Nanobody mutations against a DUF4783 domain

A tyrosine on a strand, the only aromatic residue in the site, marks the surface this nanobody addresses on the DUF4783 domain-containing protein from Fibrella aquatilis. Around it lie the rest of that strand, a short loop and a helical patch bearing leucine and isoleucine. Every structure and effect described here is a computed prediction, and none rests on a binding measurement.

Target sequence: MLLITLPSLTLDNDINVLIISSVKAGKAAPLATYFDKQIELKIDALQVDYTTVSARQAELILGTFFRKYPPYRFEYIYKGGSGNLLYRTGSYYTGEDHYQVYVLMHRRADKRVVIHSLQFRKA

Starting nanobody: QVQLQESGGGLVQAGGSLRLSCAASGRTSSIFTMGWFRKAPGKEREFVAAINRVLGNIYYADSVKGRFAFSRDNAKNTVYLQMNSLKPEDTAVYYCVAYTRADLDYRSASVYDYWGQGTQVTVSS

Predicted structure:
């Protein structure tokens, strides 16, 4: 089993597992620990399109989304990156609706990965 | 670009009620908080109430708590201020306001980028 407690495991593999487990469970708080101080947040279902929102407010809004539109399935479609930029796309299923999820991340100089854009777009 | 349009102001006797409405249009998905400020002659603009559009948290100035009730209709991008037990000191021009940043300083007029034209509320003795 891969040891996840190492500092280097805040890299691609660690955050991939966290994103999928947090989203599948409908839990905003674990995911919010990776938010940048301010992030872009778009959630079509809530008519939210914020270029900049604090990590705290983004966590609360994401929690509201998960409560109103609880997921029964989430899976990655694409994982990519270039240099210190990382991005993931996935499919989010709730009720009879389908959302494409976009997560845009940046690796900082201290090797930490932070989320700076999170979008739930109606498919 | 967000546009705000107030309605519902008027003249009412002390102890009476009025309901203000504010309809938002334009890029309403960018609105984080909507609220109401009021300006009475010879006074600074005063915070009255605010609502987080998505989270639904509502905040009131102490001077109106228990008398005013803020509500929303997200389908119409409209907020309402039900004003009960009105007093002469509630006489003012009431402004609907909005901002698009996640800013917790909702009590400060300076954070609000969008202002309606104002609606006069006059409470007679």
């Amino acid at each position: 089993m891969l040891l996840i407690t190492l500092p280097s495991l805040t890299l691609d593999n660690d955050i991939n597992v966290l994103i999928i487990s947090s989203v599948k469970a409908g839990k905003a708080a674990p995911l919010a620990t990776y938010f940048d101080k301010q992030i872009e947040l778009k959630i079509d279902a809530l008519q939210v399109d914020y270029t900049t929102v604090s990590a705290r407010q983004a966590e609360l809004i994401l929690g509201t989304f998960f409560r109103k539109y609880p997921p029964y399935r989430f899976e990655y479609i694409y994982k990519g990156g270039s240099g210190n930029l990382l991005y993931r796309t996935g499919s989010y299923y709730t009720g009879e609706d389908h959302y494409q999820v976009y997560v845009l991340m940046h690796r900082r100089a201290d090797k930490r990965v932070v989320i700076h854009s999170l979008q739930f777009r109606k498919a | 670009q967000v546009q705000l349009q107030e309605s519902g102001g008027g003249l009412v006797q002390a102890g009476g009620s009025l309901r203000l409405s504010c309809a938002a249009s334009g890029r309403t998905s960018s609105i984080f908080t909507m609220g109401w400020f009021r300006k009475a002659p010879g006074k600074e603009r005063e915070f009255v109430a605010a609502i987080n559009r998505v989270l639904g948290n509502i905040y009131y100035a102490d001077s109106v708590k228990g008398r005013f009730a803020f509500s929303r209709d997200n389908a119409k991008n409209t907020v309402y201020l039900q004003m009960n037990s009105l007093k002469p000191e509630d006489t003012a021009v009431y402004y609907c306001v909005a901002y698009t940043r996640a800013d917790l300083d909702y009590r400060s007029a300076s954070v609000y980028d969008y202002w309606g034209q104002g609606t006069q509320v006059t409470v007679s003795s």

Numbering runs sequentially along each chain, without an antibody scheme. In the starting model, the binder's CDR1 follows the target strand: S29 makes a backbone-to-backbone hydrogen bond with target D49, the backbone of I31 bonds to target Y50, and F32 rests against target Y50 and Q57. In CDR2, R53 hydrogen-bonds to target Y50 and the backbone of target Q47, while V54 and L55 cover target V48, L60 and I61. In CDR3, A102 touches target V53.

Each step mutates the binder and is compared with the reference, meaning the best design so far.

Step 1. With A102D in CDR3, predicted affinity increases. Alanine only leans on target V53. Aspartate keeps that contact, packs against target Q57, and hydrogen-bonds to Q57 and to both the backbone and side chain of target S54. A carboxylate is a good acceptor for such a cluster of donors, which probably accounts for the gain. This design becomes the reference.

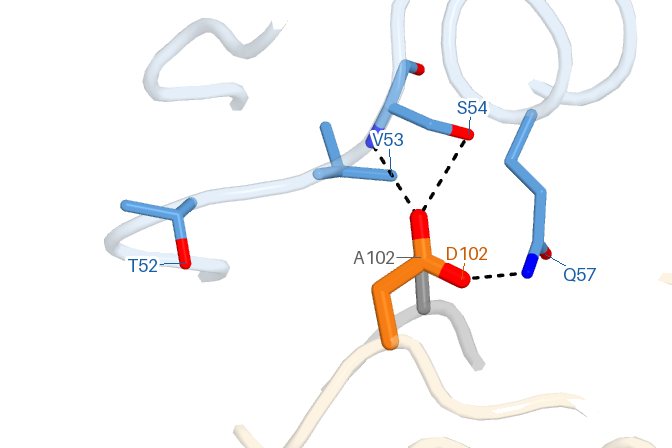
A102D beside target T52, V53, S54 and Q57, with the old side chain in gray, the new one in orange and target residues in blue. Throughout, dashed lines are the polar contacts of just the one model drawn; the description keeps to bonds found in a majority of the models.

Step 2. L104S, also in CDR3, is predicted to bind better. Leucine only grazes target Q57, and serine makes no lasting contact, so the contacts do not explain the improvement. Possibly a small polar residue suits a spot where leucine buries little against the target. The reference now carries A102D+L104S.

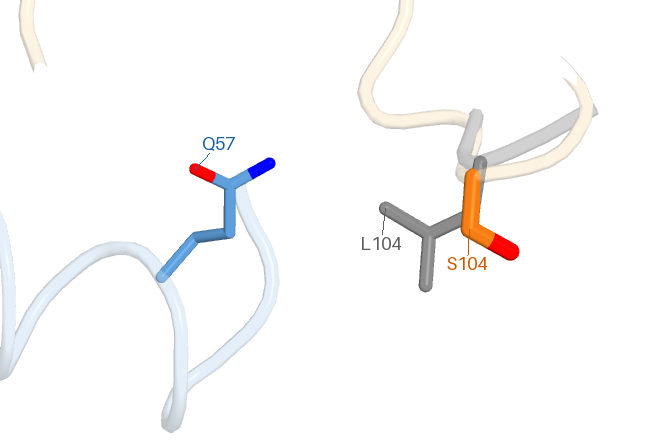
L104S shown with target Q57.

Step 3. D102R is expected to be a much weaker binder. In the reference, the CDR3 aspartate bonds to target S54 and lies against target V53 and Q57; with arginine, the complex cannot be modelled with confidence. A long, positive hydrogen-bond donor is likely a poor substitute for a compact acceptor here. D102 stays.

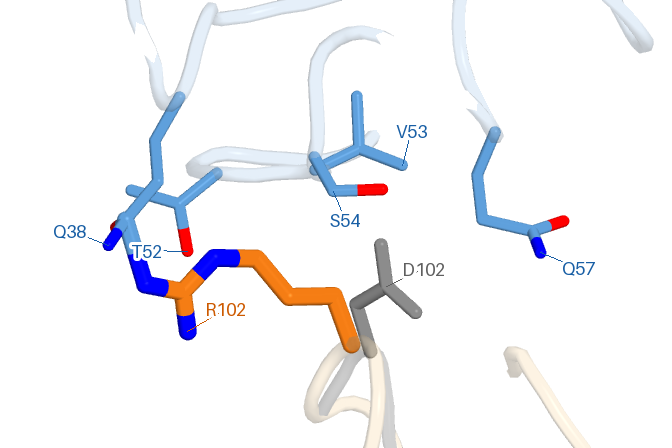
D102R near target Q38, T52, V53, S54 and Q57.

Step 4. Predicted affinity decreases sharply with F32I in CDR1. The phenyl ring now sits against target Y50 and V53, whereas the isoleucine variant has no reliable docked arrangement. Both side chains are hydrophobic, which suggests that the breadth and flatness of the ring also matter. F32 is retained.

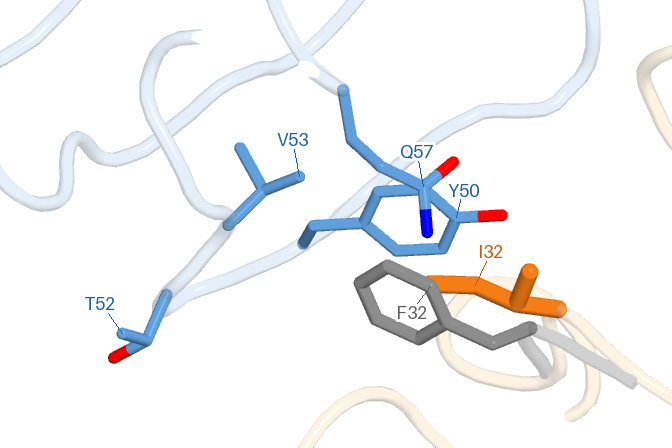
F32I laid onto the earlier design's pose, with target Y50, T52, V53 and Q57.

Step 5. N52L, in CDR2, is predicted to bind far worse. The asparagine merely brushes target Q57, yet replacing it leaves the binder's placement uncertain. So faint a contact does not explain the loss. Asparagines often brace loops through local hydrogen bonds, and this one may do so. The mutation is dropped.

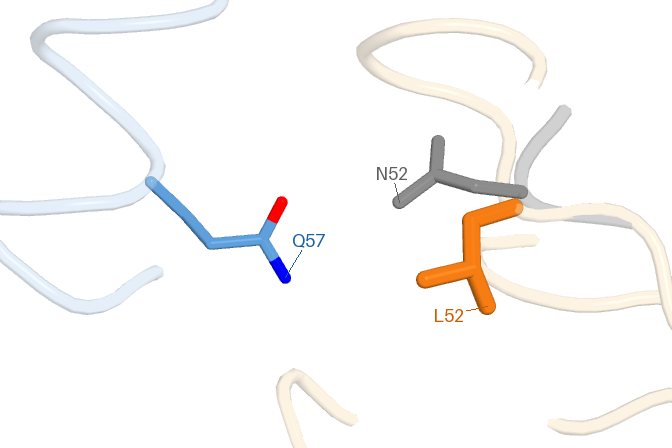
N52L superimposed on the earlier design's pose, beside target Q57.

Step 6. S29A in CDR1 gives what is expected to be a much weaker binder. Serine pairs with target D49 through backbone atoms, which alanine also has, but no convincing complex emerges. The contacts leave this unexplained; a change in the loop's preferred shape is one possibility. The reference is unchanged.

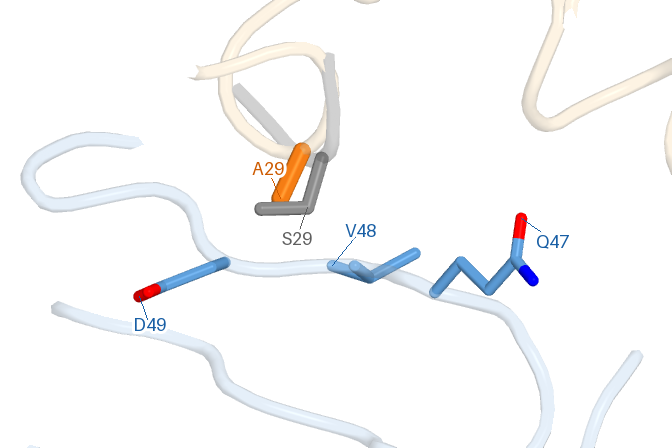
S29A laid onto the earlier design's pose, with target Q47, V48 and D49.

Step 7. R53L in CDR2 causes a large decrease in predicted affinity. In the reference, arginine hydrogen-bonds to the backbone of target Q47. Leucine has no side-chain donor to offer, and the variant does not settle into a dependable binding position. Losing that polar link is a plausible cause. R53 stays.

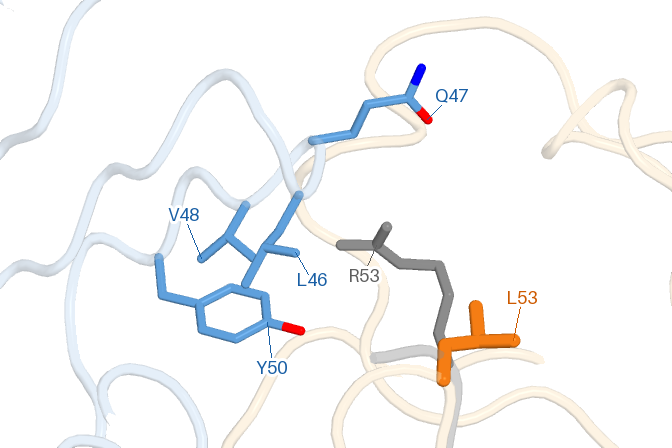
R53L superimposed on the earlier design's pose, near target L46, Q47, V48 and Y50.

Step 8. S29R in CDR1 is predicted to bind better. Arginine preserves the backbone pairing with target D49, packs along target Q47 and D49, and forms a salt bridge with target D44. Binder S30 also gains a hydrogen bond to the D49 backbone. A long, positive side chain seems well matched to this acidic stretch, and, read with step 6, the result shows that serine itself is not required. The reference becomes S29R+A102D+L104S.

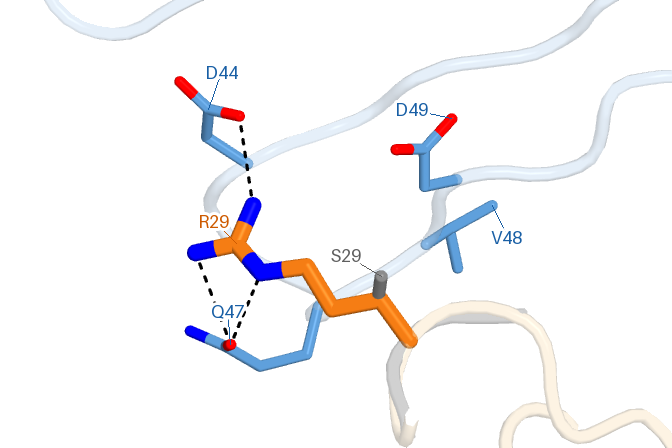
S29R with target D44, Q47, V48 and D49.

Step 9. Predicted affinity decreases with D102N in CDR3. Asparagine still touches target V53 but loses aspartate's hydrogen bonds to target S54 and its packing against target Q57. The bond from binder S30 to target D49 also disappears. The two side chains are nearly the same size, so the charged carboxylate appears to be what this position needs, consistent with alanine and arginine both faring worse. D102 is kept.

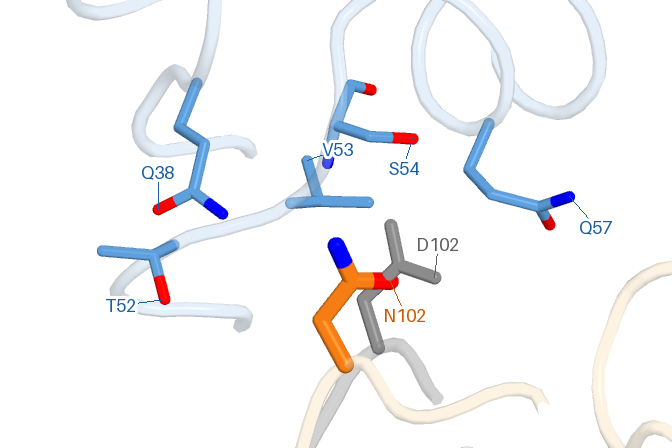
D102N near target Q38, T52, V53, S54 and Q57.

Step 10. R53I in CDR2 is expected to be a far weaker binder. The hydrogen bond to the target Q47 backbone vanishes, and isoleucine finds no steady contact in its place. Binder R29 picks up packing against target V48, which evidently does not compensate. As with leucine, hydrophobic bulk seems unable to stand in for arginine. The reference holds.

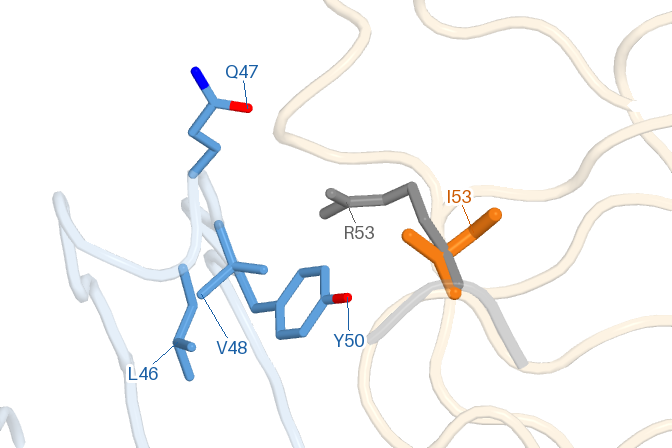
R53I with target L46, Q47, V48 and Y50.

Step 11. S30Q in CDR1 leaves predicted affinity about the same. Serine hydrogen-bonds to the backbone of target D49, while glutamine only skims target D49 and Y50. That bond therefore looks dispensable, and is unlikely to be the main reason for the changes in steps 8 and 9. With nothing gained, S30 remains.

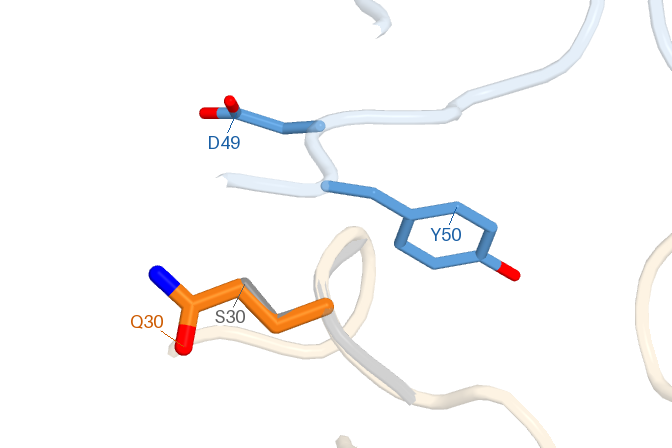
S30Q beside target D49 and Y50.

Step 12. F32H in CDR1 is predicted to bind much worse. Phenylalanine's packing against target Y50 and V53 gives way to a complex too uncertain to interpret. Histidine is flat and aromatic, but smaller and more polar. Together with step 4, this suggests that the position needs both a ring and a nonpolar surface. F32 stays.

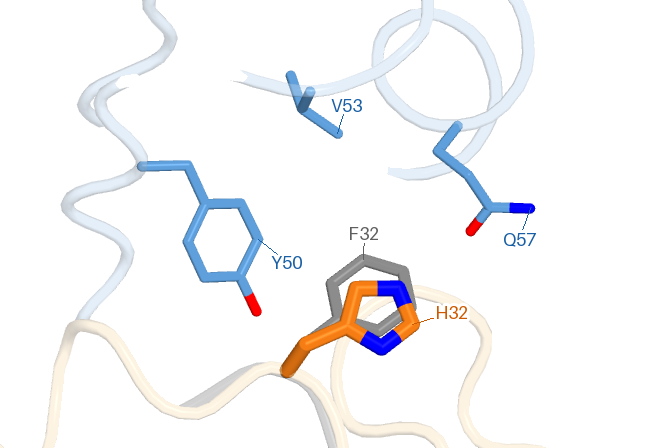
F32H laid onto the earlier design's pose, with target Y50, V53 and Q57.

Step 13. With R53S in CDR2, predicted affinity decreases steeply, and no trustworthy binding geometry is found. Serine can donate a hydrogen bond, but it is probably too short to reach the target Q47 backbone as arginine does. Polarity alone appears insufficient, and the mutation is discarded.

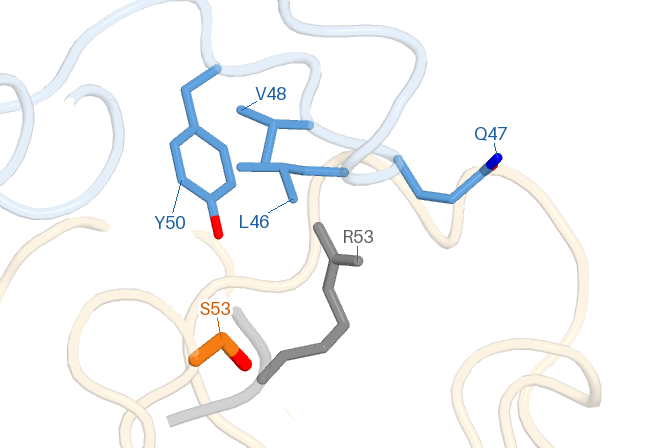
R53S superimposed on the earlier design's pose, near target L46, Q47, V48 and Y50.

Step 14. R53M in CDR2 is expected to be a much weaker binder. Methionine resembles the long, flexible stem of arginine but lacks the charged tip that bonds to the target Q47 backbone, and the variant cannot be placed confidently. Length alone does not seem enough either. R53 is retained.

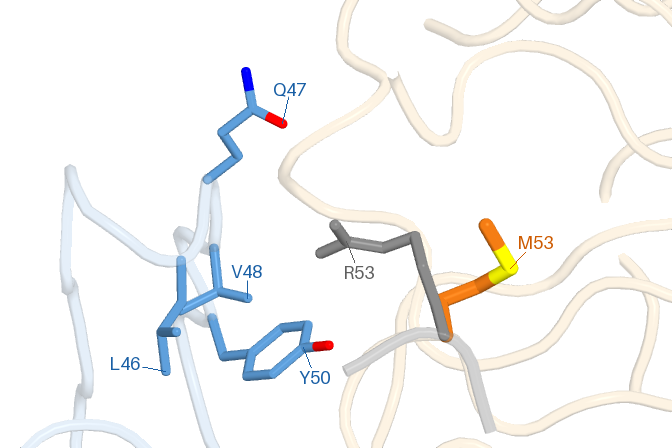
R53M with target L46, Q47, V48 and Y50.

Step 15. R53T in CDR2 is predicted to bind far worse. Arginine's link to target Q47 is replaced by no well-defined interface. Threonine is short like serine and branched like isoleucine. Taken together, the substitutions here imply a need for reach combined with a donor group, and perhaps for positive charge as well. The reference is unchanged.

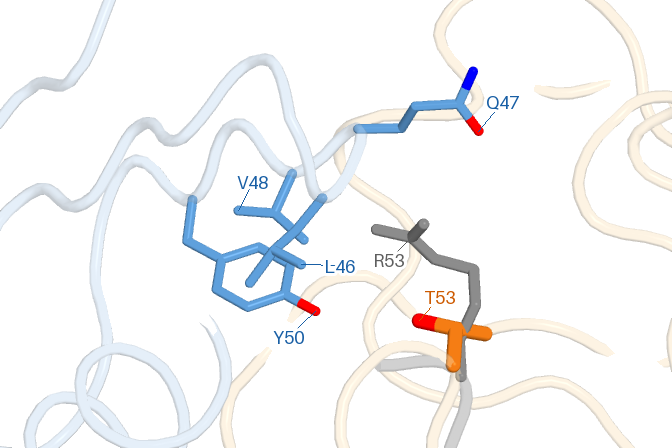
R53T beside target L46, Q47, V48 and Y50.

Step 16. Predicted affinity decreases greatly with I31T in CDR1. Isoleucine bonds to target Y50 through its backbone, which threonine shares, yet the variant docks without confidence. Direct contacts offer no explanation. The hydrophobic side chain may instead support CDR1 from within the nanobody. I31 stays.

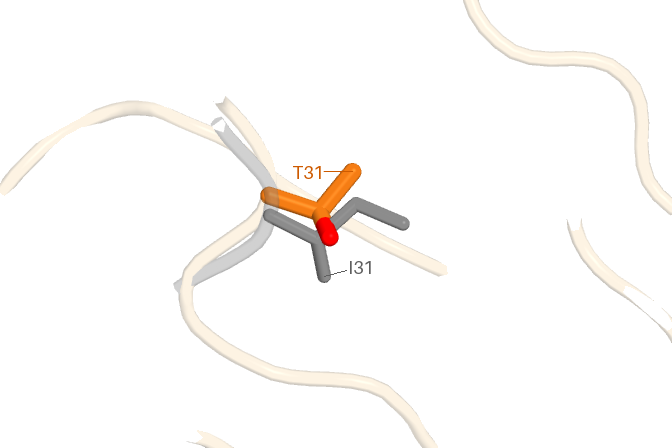
I31T laid onto the earlier design's pose, with no target residue close enough to be drawn.

Step 17. I31F in CDR1 is expected to be a weaker binder. The backbone hydrogen bond to target Y50 survives, so again the contacts do not account for the loss. The penalty is smaller than for threonine, which would fit a loop-supporting role that needs hydrophobicity and suits isoleucine's shape best. The mutation is not kept.

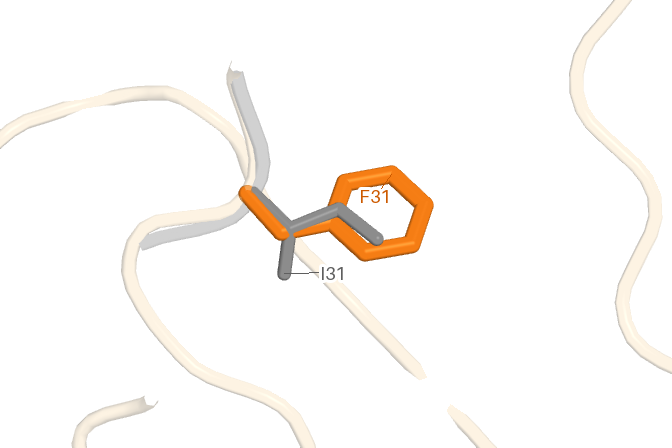
I31F, with no target residue near enough to be shown.

The best design overall is S29R+A102D+L104S, from step 8. It is predicted to bind much better than the starting nanobody, although its modelled interface is only moderately confident.

Final nanobody: QVQLQESGGGLVQAGGSLRLSCAASGRTRSIFTMGWFRKAPGKEREFVAAINRVLGNIYYADSVKGRFAFSRDNAKNTVYLQMNSLKPEDTAVYYCVAYTRDDSDYRSASVYDYWGQGTQVTVSS

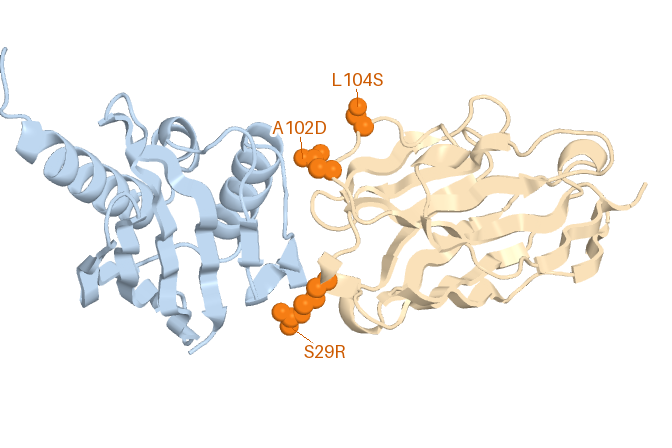
The whole final complex, with the target in pale blue, the binder in pale orange and the side chains that differ from the start as orange spheres.

Along the target strand, the predictions favor a CDR1 that makes backbone hydrogen bonds with target D49 and Y50. They favor arginine at binder position 29, reaching the acidic target D44, and a nonpolar aromatic ring at position 32, lying against target Y50 and V53. Binder position 31 does best with isoleucine, while position 30 accepts serine or glutamine.

In CDR2, the predictions favor arginine at position 53, bonding to the target Q47 backbone, and asparagine over leucine at position 52. Binder V54 and L55 cover the hydrophobic patch of target V48, L60 and I61, but neither is varied, so their preferences remain untested. In CDR3, aspartate is favored at position 102, accepting hydrogen bonds from target S54, and serine is preferred to leucine at position 104.

The changes to avoid, by these predictions, are short or nonpolar replacements for binder R53, loss of the carboxylate at D102, smaller or more polar substitutes for F32, and alanine at position 29. Binder I31 and N52 also call for caution, since side chains that hardly meet the target can still matter greatly to predicted binding.